The target was a bacterial guanylate kinase: MKGIPYIVSAPSGAGKSTLCNMAVDFFSDLRHSISYTTRPPRQGEINGVEYHFIDGPAFERMAKTGEFLEYAGVHGKRYGTSGKDLEMLLAAGKSAMLDIDVQGAASIKKTLSNAVYIFILPPSLEVCEQRLIKRGKDNPEDIKRRVAAAREEINNASGYDYIIINDDLVAAFEKLKAIIIAESSKRERMAEKVNKAFGINVK

The starting binder was a 117-residue nanobody, numbered sequentially here rather than by an antibody scheme: QLQLVESGGGLVQAGGSMRLSCAASGSKIRLKRGWHRQAPGKQRELVAAIHFDKTYYDDSVKGRFTISRDNTKNTVYLQMNSLKVEDTAVYYCARVEYEQVDSEMYWGQGTQVTVSS

The predicted pose of the binder on its target:
């Protein structure tokens, strides 16, 4: 059976990376889709784990030859999602967790119409801000910018199949697990396996 | 609270072997687990990592060191063979832990490995 692509988006401070990592750890047949980037690896990062780290000319070549489903620039560095890598993963029977922002998700939606689109929200912008402050990784001006950006991203939730409010991490993860389990059990996805096992023609 | 407890370090002669262990409390994670080392006056460097079923090694230790894990014990091992004086360092284990906002990499306290000539 071909794997399912899950497109997950969230404003900063919503806990998207944590929930996605928990899902990939929980499901044996779920993997991150590894993005390509032109930023250099940080200490301890491994090529093919956090990112595929490539130089600018290689990135530009992939963009020009249509290898990316989507790509964007952030602070002078490029990030992209390989369509070929995704198809290889899905064809091998693995589902894919794609960590893509709302602009990227919108740009690929007509080419990945069978993907499952999940939006993760904090309980409120105030909680979002307090979580960023508690984390202590950003100065106050960066936190203000990230909260303002989060407000704009939340306006895009209507284009998604599912919304998860991450108030309690355990409860939010139960909802993410439920979505992944339910999607894998849809009749049209199960039809080939059932028809083979019982000699019938479920559609 | 996440706790990482290294054990197995000590003094060994060049050419010898040693096995380090890192037991962790908390959730069992198939995502990246690893060993780093820091020699006196140097920056901490990645030695070996395991991510799902794949392993990664620094070129200086490839063929001599083996990382493995036992998920039932939530423990990662580093088997170090054919040890050299330049392997002398404090060895730190690391793992990813989930947080409300983002994932974090957590470090153990370190265990000293000293390779005598």
């Amino acid at each position: 059976m071909k794997g399912i692509p899950y497109i997950v988006s969230a404003p900063s401070g919503a806990g998207k990376s944590t929930l996605c990592n928990m899902a990939v750890d929980f499901f044996s047949d779920l993997r991150h889709s590894i993005s390509y980037t032109t930023r250099p690896p940080r200490q301890g990062e491994i090529n093919g784990v956090e990112y595929h780290f490539i130089d600018g000319p290689a990135f530009e070549r992939m963009a020009k030859t249509g290898e990316f489903l989507e790509y964007a620039g952030v602070h002078g560095k490029r990030y992209g999602t390989s369509g070929k890598d995704l198809e290889m993963l899905l064809a091998a029977g693995k589902s894919a967790m794609l960590d893509i922002d709302v602009q990227g998700a919108a740009s690929i939606k007509k080419t990945l119409s069978n993907a499952v689109y999940i939006f993760i929200l904090p309980p409120s912008l105030e909680v979002c801000e307090q979580r960023l402050i508690k984390r202590g990784k950003d100065n106050p001006e960066d936190i203000k910018r990230r909260v303002a950006a989060a407000r704009e991203e939340i306006n895009n939730a209507s284009g998604y199949d599912y919304i998860i409010i991450n108030d309690d991490l355990v409860a939010a993860f139960e909802k993410l697990k439920a979505i992944i389990i339910a999607e894998s059990s849809k009749r049209e996805r199960m039809a080939e396996k059932v028809n083979k096992a019982f000699g019938i023609n479920v559609k | 609270q996440l706790q990482l407890v290294e054990s197995g370090g000590g003094l060994v002669q060049a050419g010898g072997s040693m096995r380090l262990s890192c037991a962790a409390s908390g959730s069992k994670i198939r995502l990246k687990r690893g060993w780093h080392r820091q020699a006196p006056g140097k920056q901490r460097e990645l030695v070996a990592a395991i991510h799902f079923d794949k392993t990664y090694y620094d070129d200086s230790v490839k063929g001599r060191f083996t990382i493995s894990r036992d998920n039932t014990k939530n423990t990662v091992y580093l088997q170090m063979n054919s040890l050299k004086v330049e392997d002398t360092a404090v060895y730190y284990c690391a793992r990813v832990e989930y947080e409300q906002v983002d994932s974090e990499m957590y470090w153990g306290q370190g265990t000293q490995v000293t390779v005598s000539s």

In the starting model, CDR1 lay against the target helix bearing Asn21 and Asp25, while CDR2 touched the loop containing Ile46 and Val49. CDR3 reached target Ser17, Thr18, Arg131 and Arg135. All structures and binding effects were computed by a predictive model, not measured.

The first mutant, L31Y, was a poorer predicted binder than the start. Leu31 in CDR1 had rested against target Asn21. The larger ring may have fitted badly beside that helix, but the mutant could not be placed reliably.

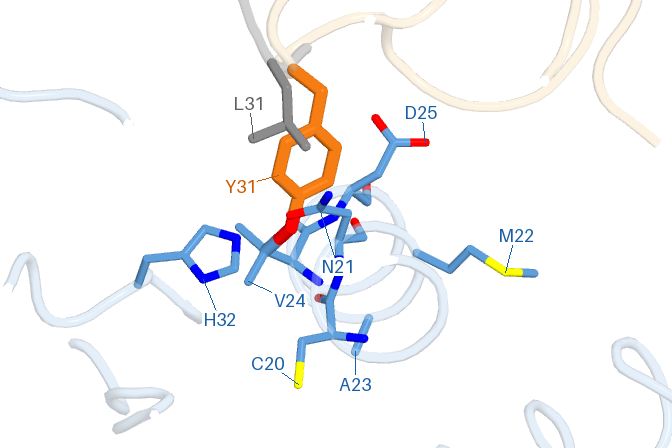
L31Y near target Asn21 and Asp25, with the old side chain gray, the new one orange and target residues blue. Here and below, any dashes link polar atoms that lie close in one sampled model; only those that persist from model to model count as bonds in the text.

Together, R30W and V101A were predicted to diminish binding sharply. Binder Arg30 had hydrogen-bonded to the backbone of target Val24, Asp25 and Phe27, a network tryptophan is ill equipped to reproduce. Binder Val101 had leaned on target Arg131 and Arg135. No dependable pose emerged, and either substitution could have been responsible.

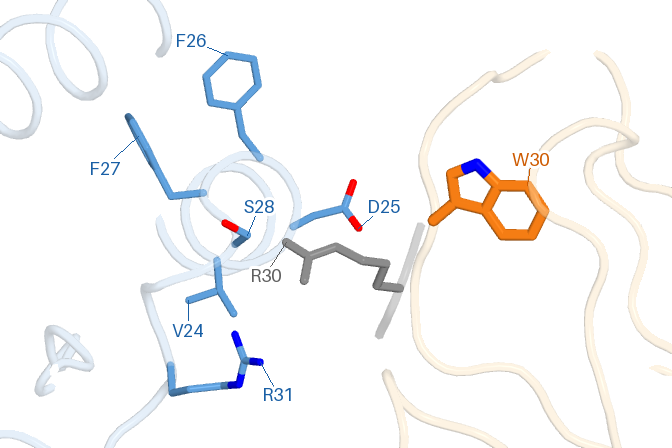
R30W overlaid on the earlier pose, near target Val24, Asp25 and Phe27.

With F52Y and V101Y, predicted binding was much stronger, and this mutant became the parent sequence. In CDR2, Tyr52 kept the contact with target Arg31 but lost Val24. The pose shifted: where Val101 had met two arginines, Tyr101 packed against target Val74 and Tyr79, hydrogen-bonded to Asp101, and bonded through its backbone to Tyr51 and Tyr79. A ring with a polar tip plausibly suited this mixed surface, although neither substitution was tested alone.

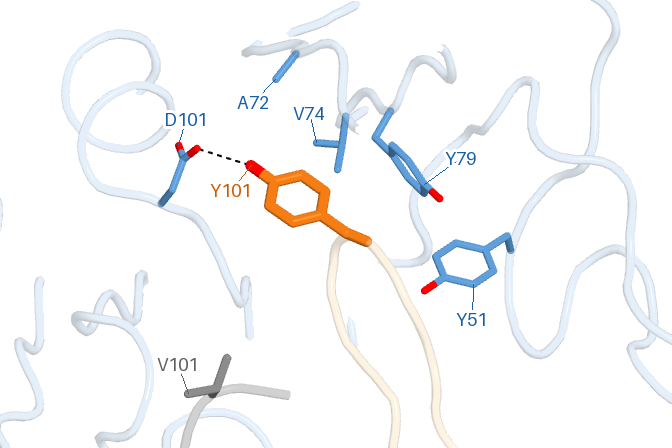
V101Y near target Val74, Tyr79 and Asp101, with the old binder overlaid on the new pose.

Adding R30Y and E99D gave a far poorer predicted binder. Binder Arg30 had bonded to the backbone of target Asp25, and Glu99 in CDR3 to target Ser17 and Tyr51. Removing the guanidinium and shortening the acid may have loosened both loops, though the resulting pose was too uncertain to tell.

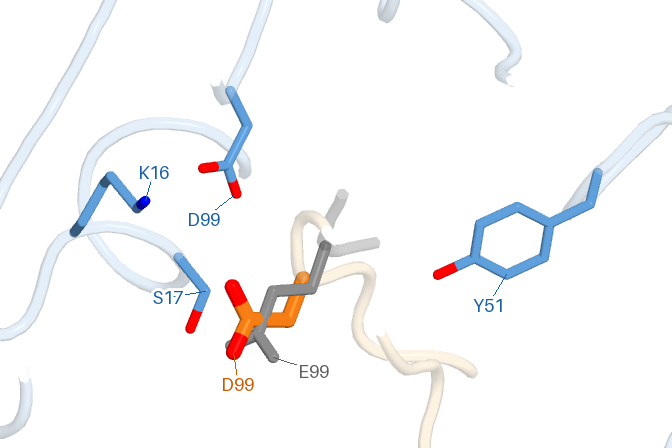
E99D beside target Ser17 and Tyr51.

K28F was predicted to boost binding and joined the parent sequence. Lysine and phenylalanine alike only grazed target Asp25, so direct contacts did not explain the gain. Elsewhere, binder Arg30 gained a hydrogen bond to the backbone of target Phe26, while binder Glu97 lost one to that of Thr18. The benefit may have come from how CDR1 settled.

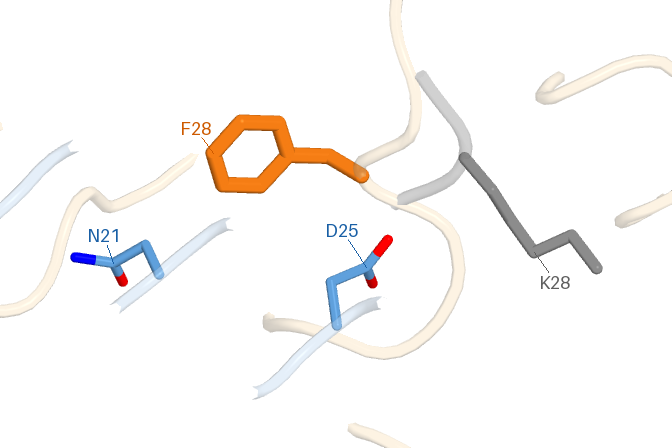
K28F near target Asn21 and Asp25, with the old binder overlaid on the new pose.

Predicted binding was far weaker with Y52E and Y98D. Binder Tyr52 had lain against target Arg31, and Tyr98 in CDR3 against target His32 and Glu50. The mutant had no reliable placement, but lost packing and a new negative charge near Glu50 were both plausible costs.

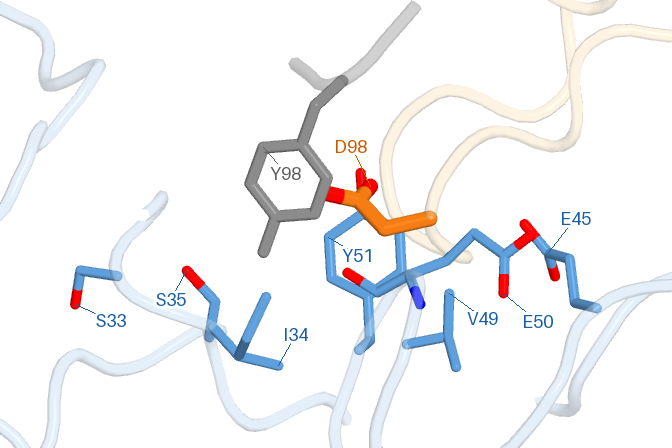
Y98D overlaid on the earlier pose, near target Ser33 and Glu50.

S103D alone made a much poorer predicted binder. Ser103 in CDR3 had sat against target Tyr51, with its backbone bonded to Arg42 and Tyr51. Despite the nearby arginine, a larger, charged group may have been hard to accommodate; there was no trustworthy pose to confirm this.

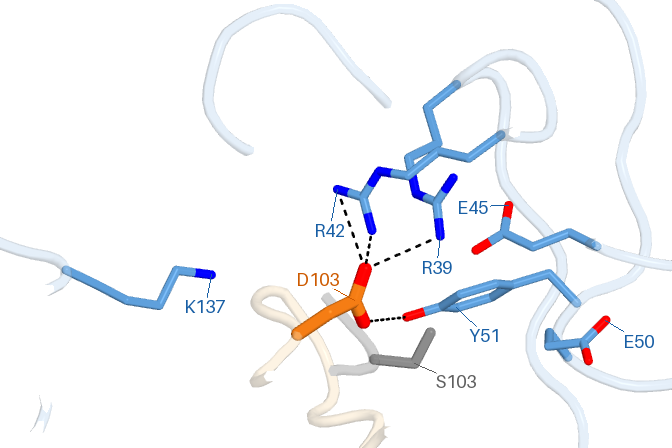
S103D among target Arg42, Glu45, Glu50 and Tyr51.

Pairing R30I with E99D was predicted to diminish binding greatly. Binder Ile30 only brushed target Asp25, giving up arginine's hydrogen bonds to Asp25 and Phe26. The shorter acid at binder position 99 kept its backbone bond to target Tyr51, but lost Ser17 and lay against the target's Asp99, a like charge. Either substitution could have contributed.

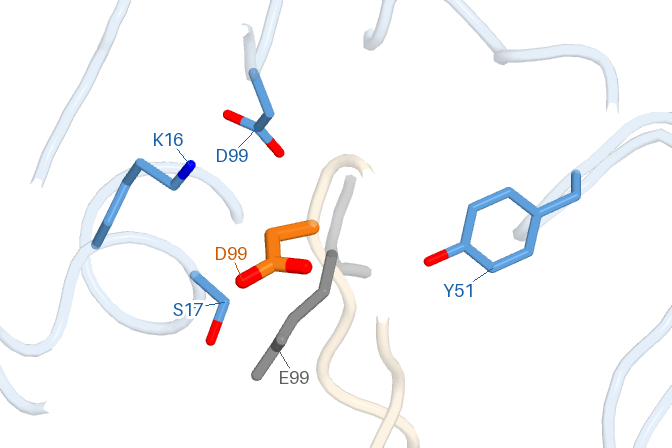
E99D near target Ser17, Tyr51 and Asp99.

E99Y by itself left predicted binding much weaker. Tyrosine preserved the packing against target Ser17 and the backbone bond to Tyr51, but not the hydrogen bond to Ser17. Binder Glu97 also lost its bonds to target Ser17 and Thr18, suggesting that Glu99 supported a wider polar network.

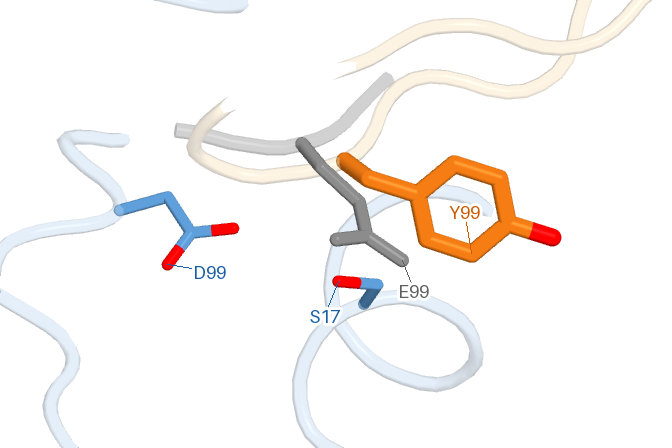
E99Y beside target Ser17 and Asp99.

The mutant carrying L31I and Q100M was a poorer predicted binder. Binder Ile31 touched target Val24 in place of Asn21 and Asp25. Met100 in CDR3 still packed against target Asp99 and Ile100 and added a backbone bond to Asp99, but lacked glutamine's hydrogen bond to the Asp101 backbone. The altered branching, the missing amide or both may have mattered.

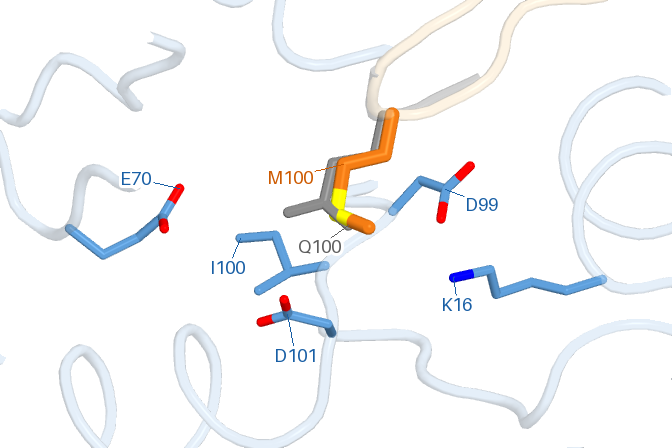
Q100M alongside target Asp99, Ile100 and Asp101.

Q100W was predicted to diminish binding. Tryptophan made new hydrogen bonds to target Ser35 and Thr81 and spread across Glu70, Ala72 and Tyr79. However, glutamine's bond to the backbone of target Asp101 disappeared, as did binder Tyr101's bond to that residue. The broader contact apparently did not repay those losses.

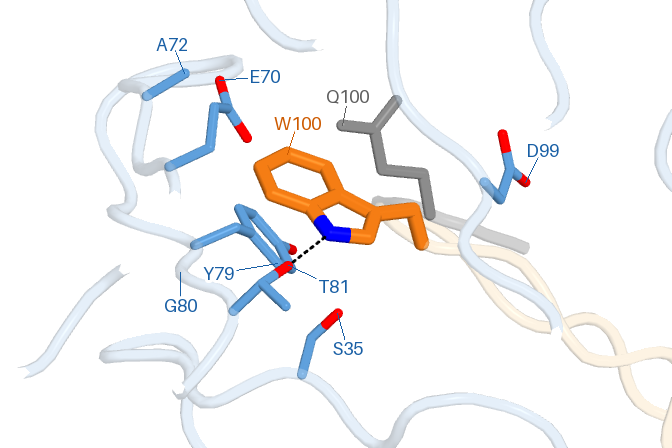
Q100W among target Ser35, Glu70, Tyr79 and Thr81.

With Y98L and D102Q, predicted binding was essentially unchanged, and the parent sequence was retained. Binder Leu98 packed against target His32 and Glu50 as tyrosine had, without the bond to the Ser33 backbone. Binder Gln102 replaced a salt bridge to target Arg42 with a hydrogen bond and packing, so the charge seemed dispensable in this pairing.

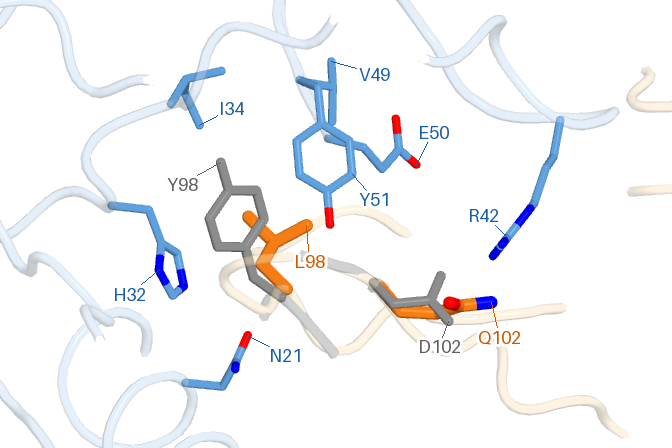
Y98L and D102Q near target His32, Arg42 and Glu50.

Y52F with Y98I gave a comparable predicted binder and was not carried forward. Binder Phe52 kept target Arg31 and added Val24, while binder Ile98 maintained the packing against His32 and Glu50 and the backbone bond to Asn21. Neither tyrosine hydroxyl appeared essential.

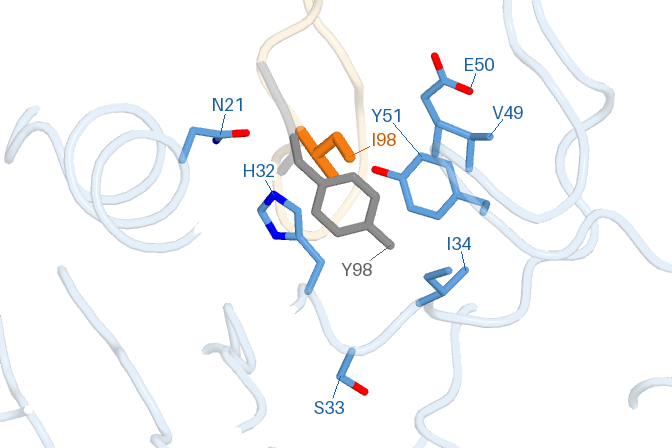
Y98I near target Asn21, His32 and Glu50.

On its own, Y98L left predicted binding about the same, so the parent sequence kept its tyrosine. The bond to target Ser33 was again lost, while contacts with Asn21, His32 and Glu50 survived. This supported the view that hydrophobic bulk was sufficient here.

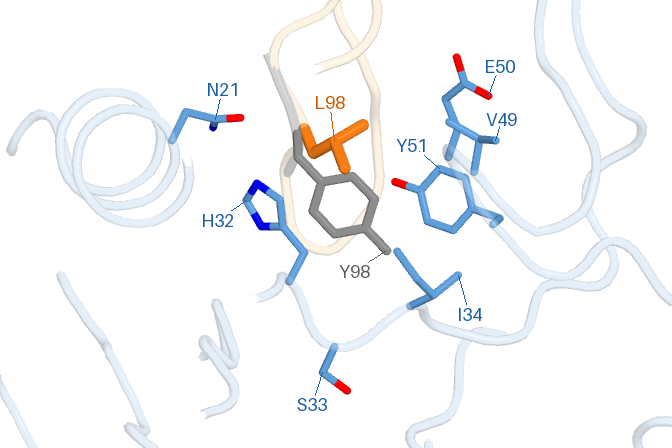
Y98L beside target His32, Ser33 and Glu50.

Predicted binding was weaker with F28R and V96I. Binder Arg28, like phenylalanine, scarcely reached target Asp25 and formed no salt bridge. In CDR3, Ile96 packed against target Glu50, which valine had only skimmed, while binder Leu31 lost contact with Asp25. These small changes did not clearly explain the decline.

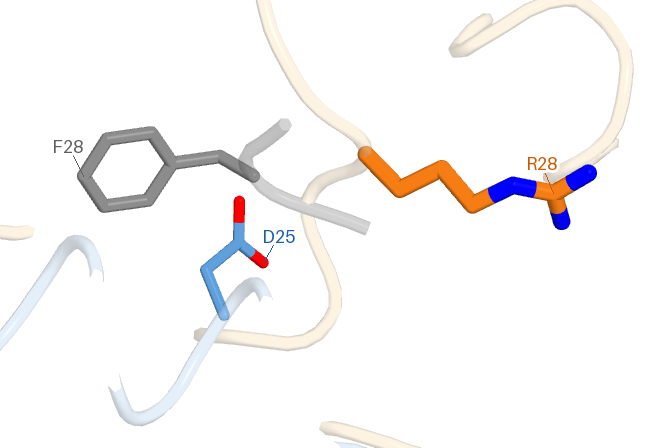
F28R near target Asp25, with the old binder overlaid on the new pose.

L31F and Y101E produced a far poorer predicted binder. Binder Leu31 had fitted against target Asn21 and Asp25, and binder Tyr101 against Val74 and Tyr79. Glutamate removed that ring and might have repelled target Asp101, while phenylalanine might have crowded the helix. Without a credible pose, both explanations remained conjecture.

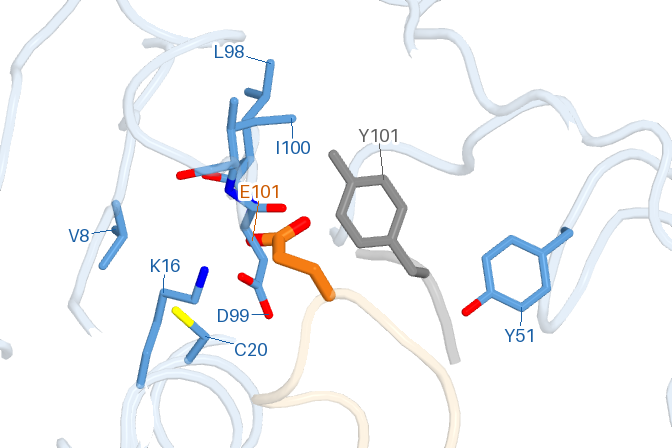
Y101E overlaid on the earlier pose, near target Lys16, Tyr51 and Asp99.

The best design carried K28F, F52Y and V101Y, and had a confidently modelled interface and much stronger predicted binding than the start: QLQLVESGGGLVQAGGSMRLSCAASGSFIRLKRGWHRQAPGKQRELVAAIHYDKTYYDDSVKGRFTISRDNTKNTVYLQMNSLKVEDTAVYYCARVEYEQYDSEMYWGQGTQVTVSS

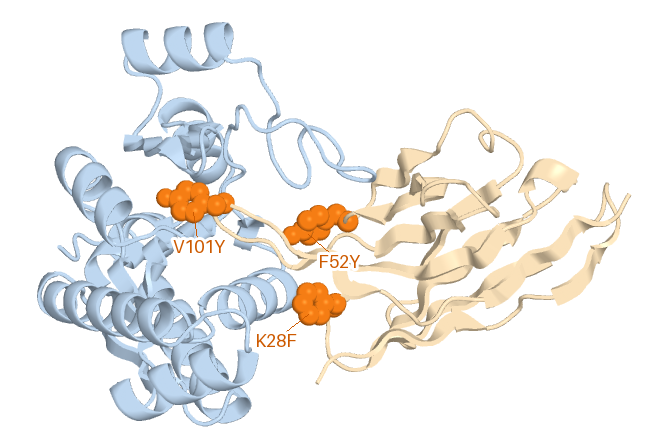
The final complex, with the target pale blue, the binder pale orange and the substituted side chains as orange spheres.

Overall, the predictions favored an interface carried by CDR3. They preferred tyrosine at binder position 101 against target Val74, Tyr79 and Asp101, glutamate at 99 working with Glu97 around target Ser17 and Thr18, glutamine at 100, and a small, neutral serine at 103. In CDR1 they favored phenylalanine at 28, leucine at 31 and arginine at 30 for bonding to the target backbone, although Arg30 was only ever replaced in double mutants. Binder position 98 accepted aromatic or aliphatic bulk, 52 tyrosine or phenylalanine, and 102 aspartate or glutamine. The predictions argued against rings at 31, 99 and 100, against aspartate at 103 and, on the evidence of paired substitutions, against shortening Glu99 or placing acids at 52, 98 or 101.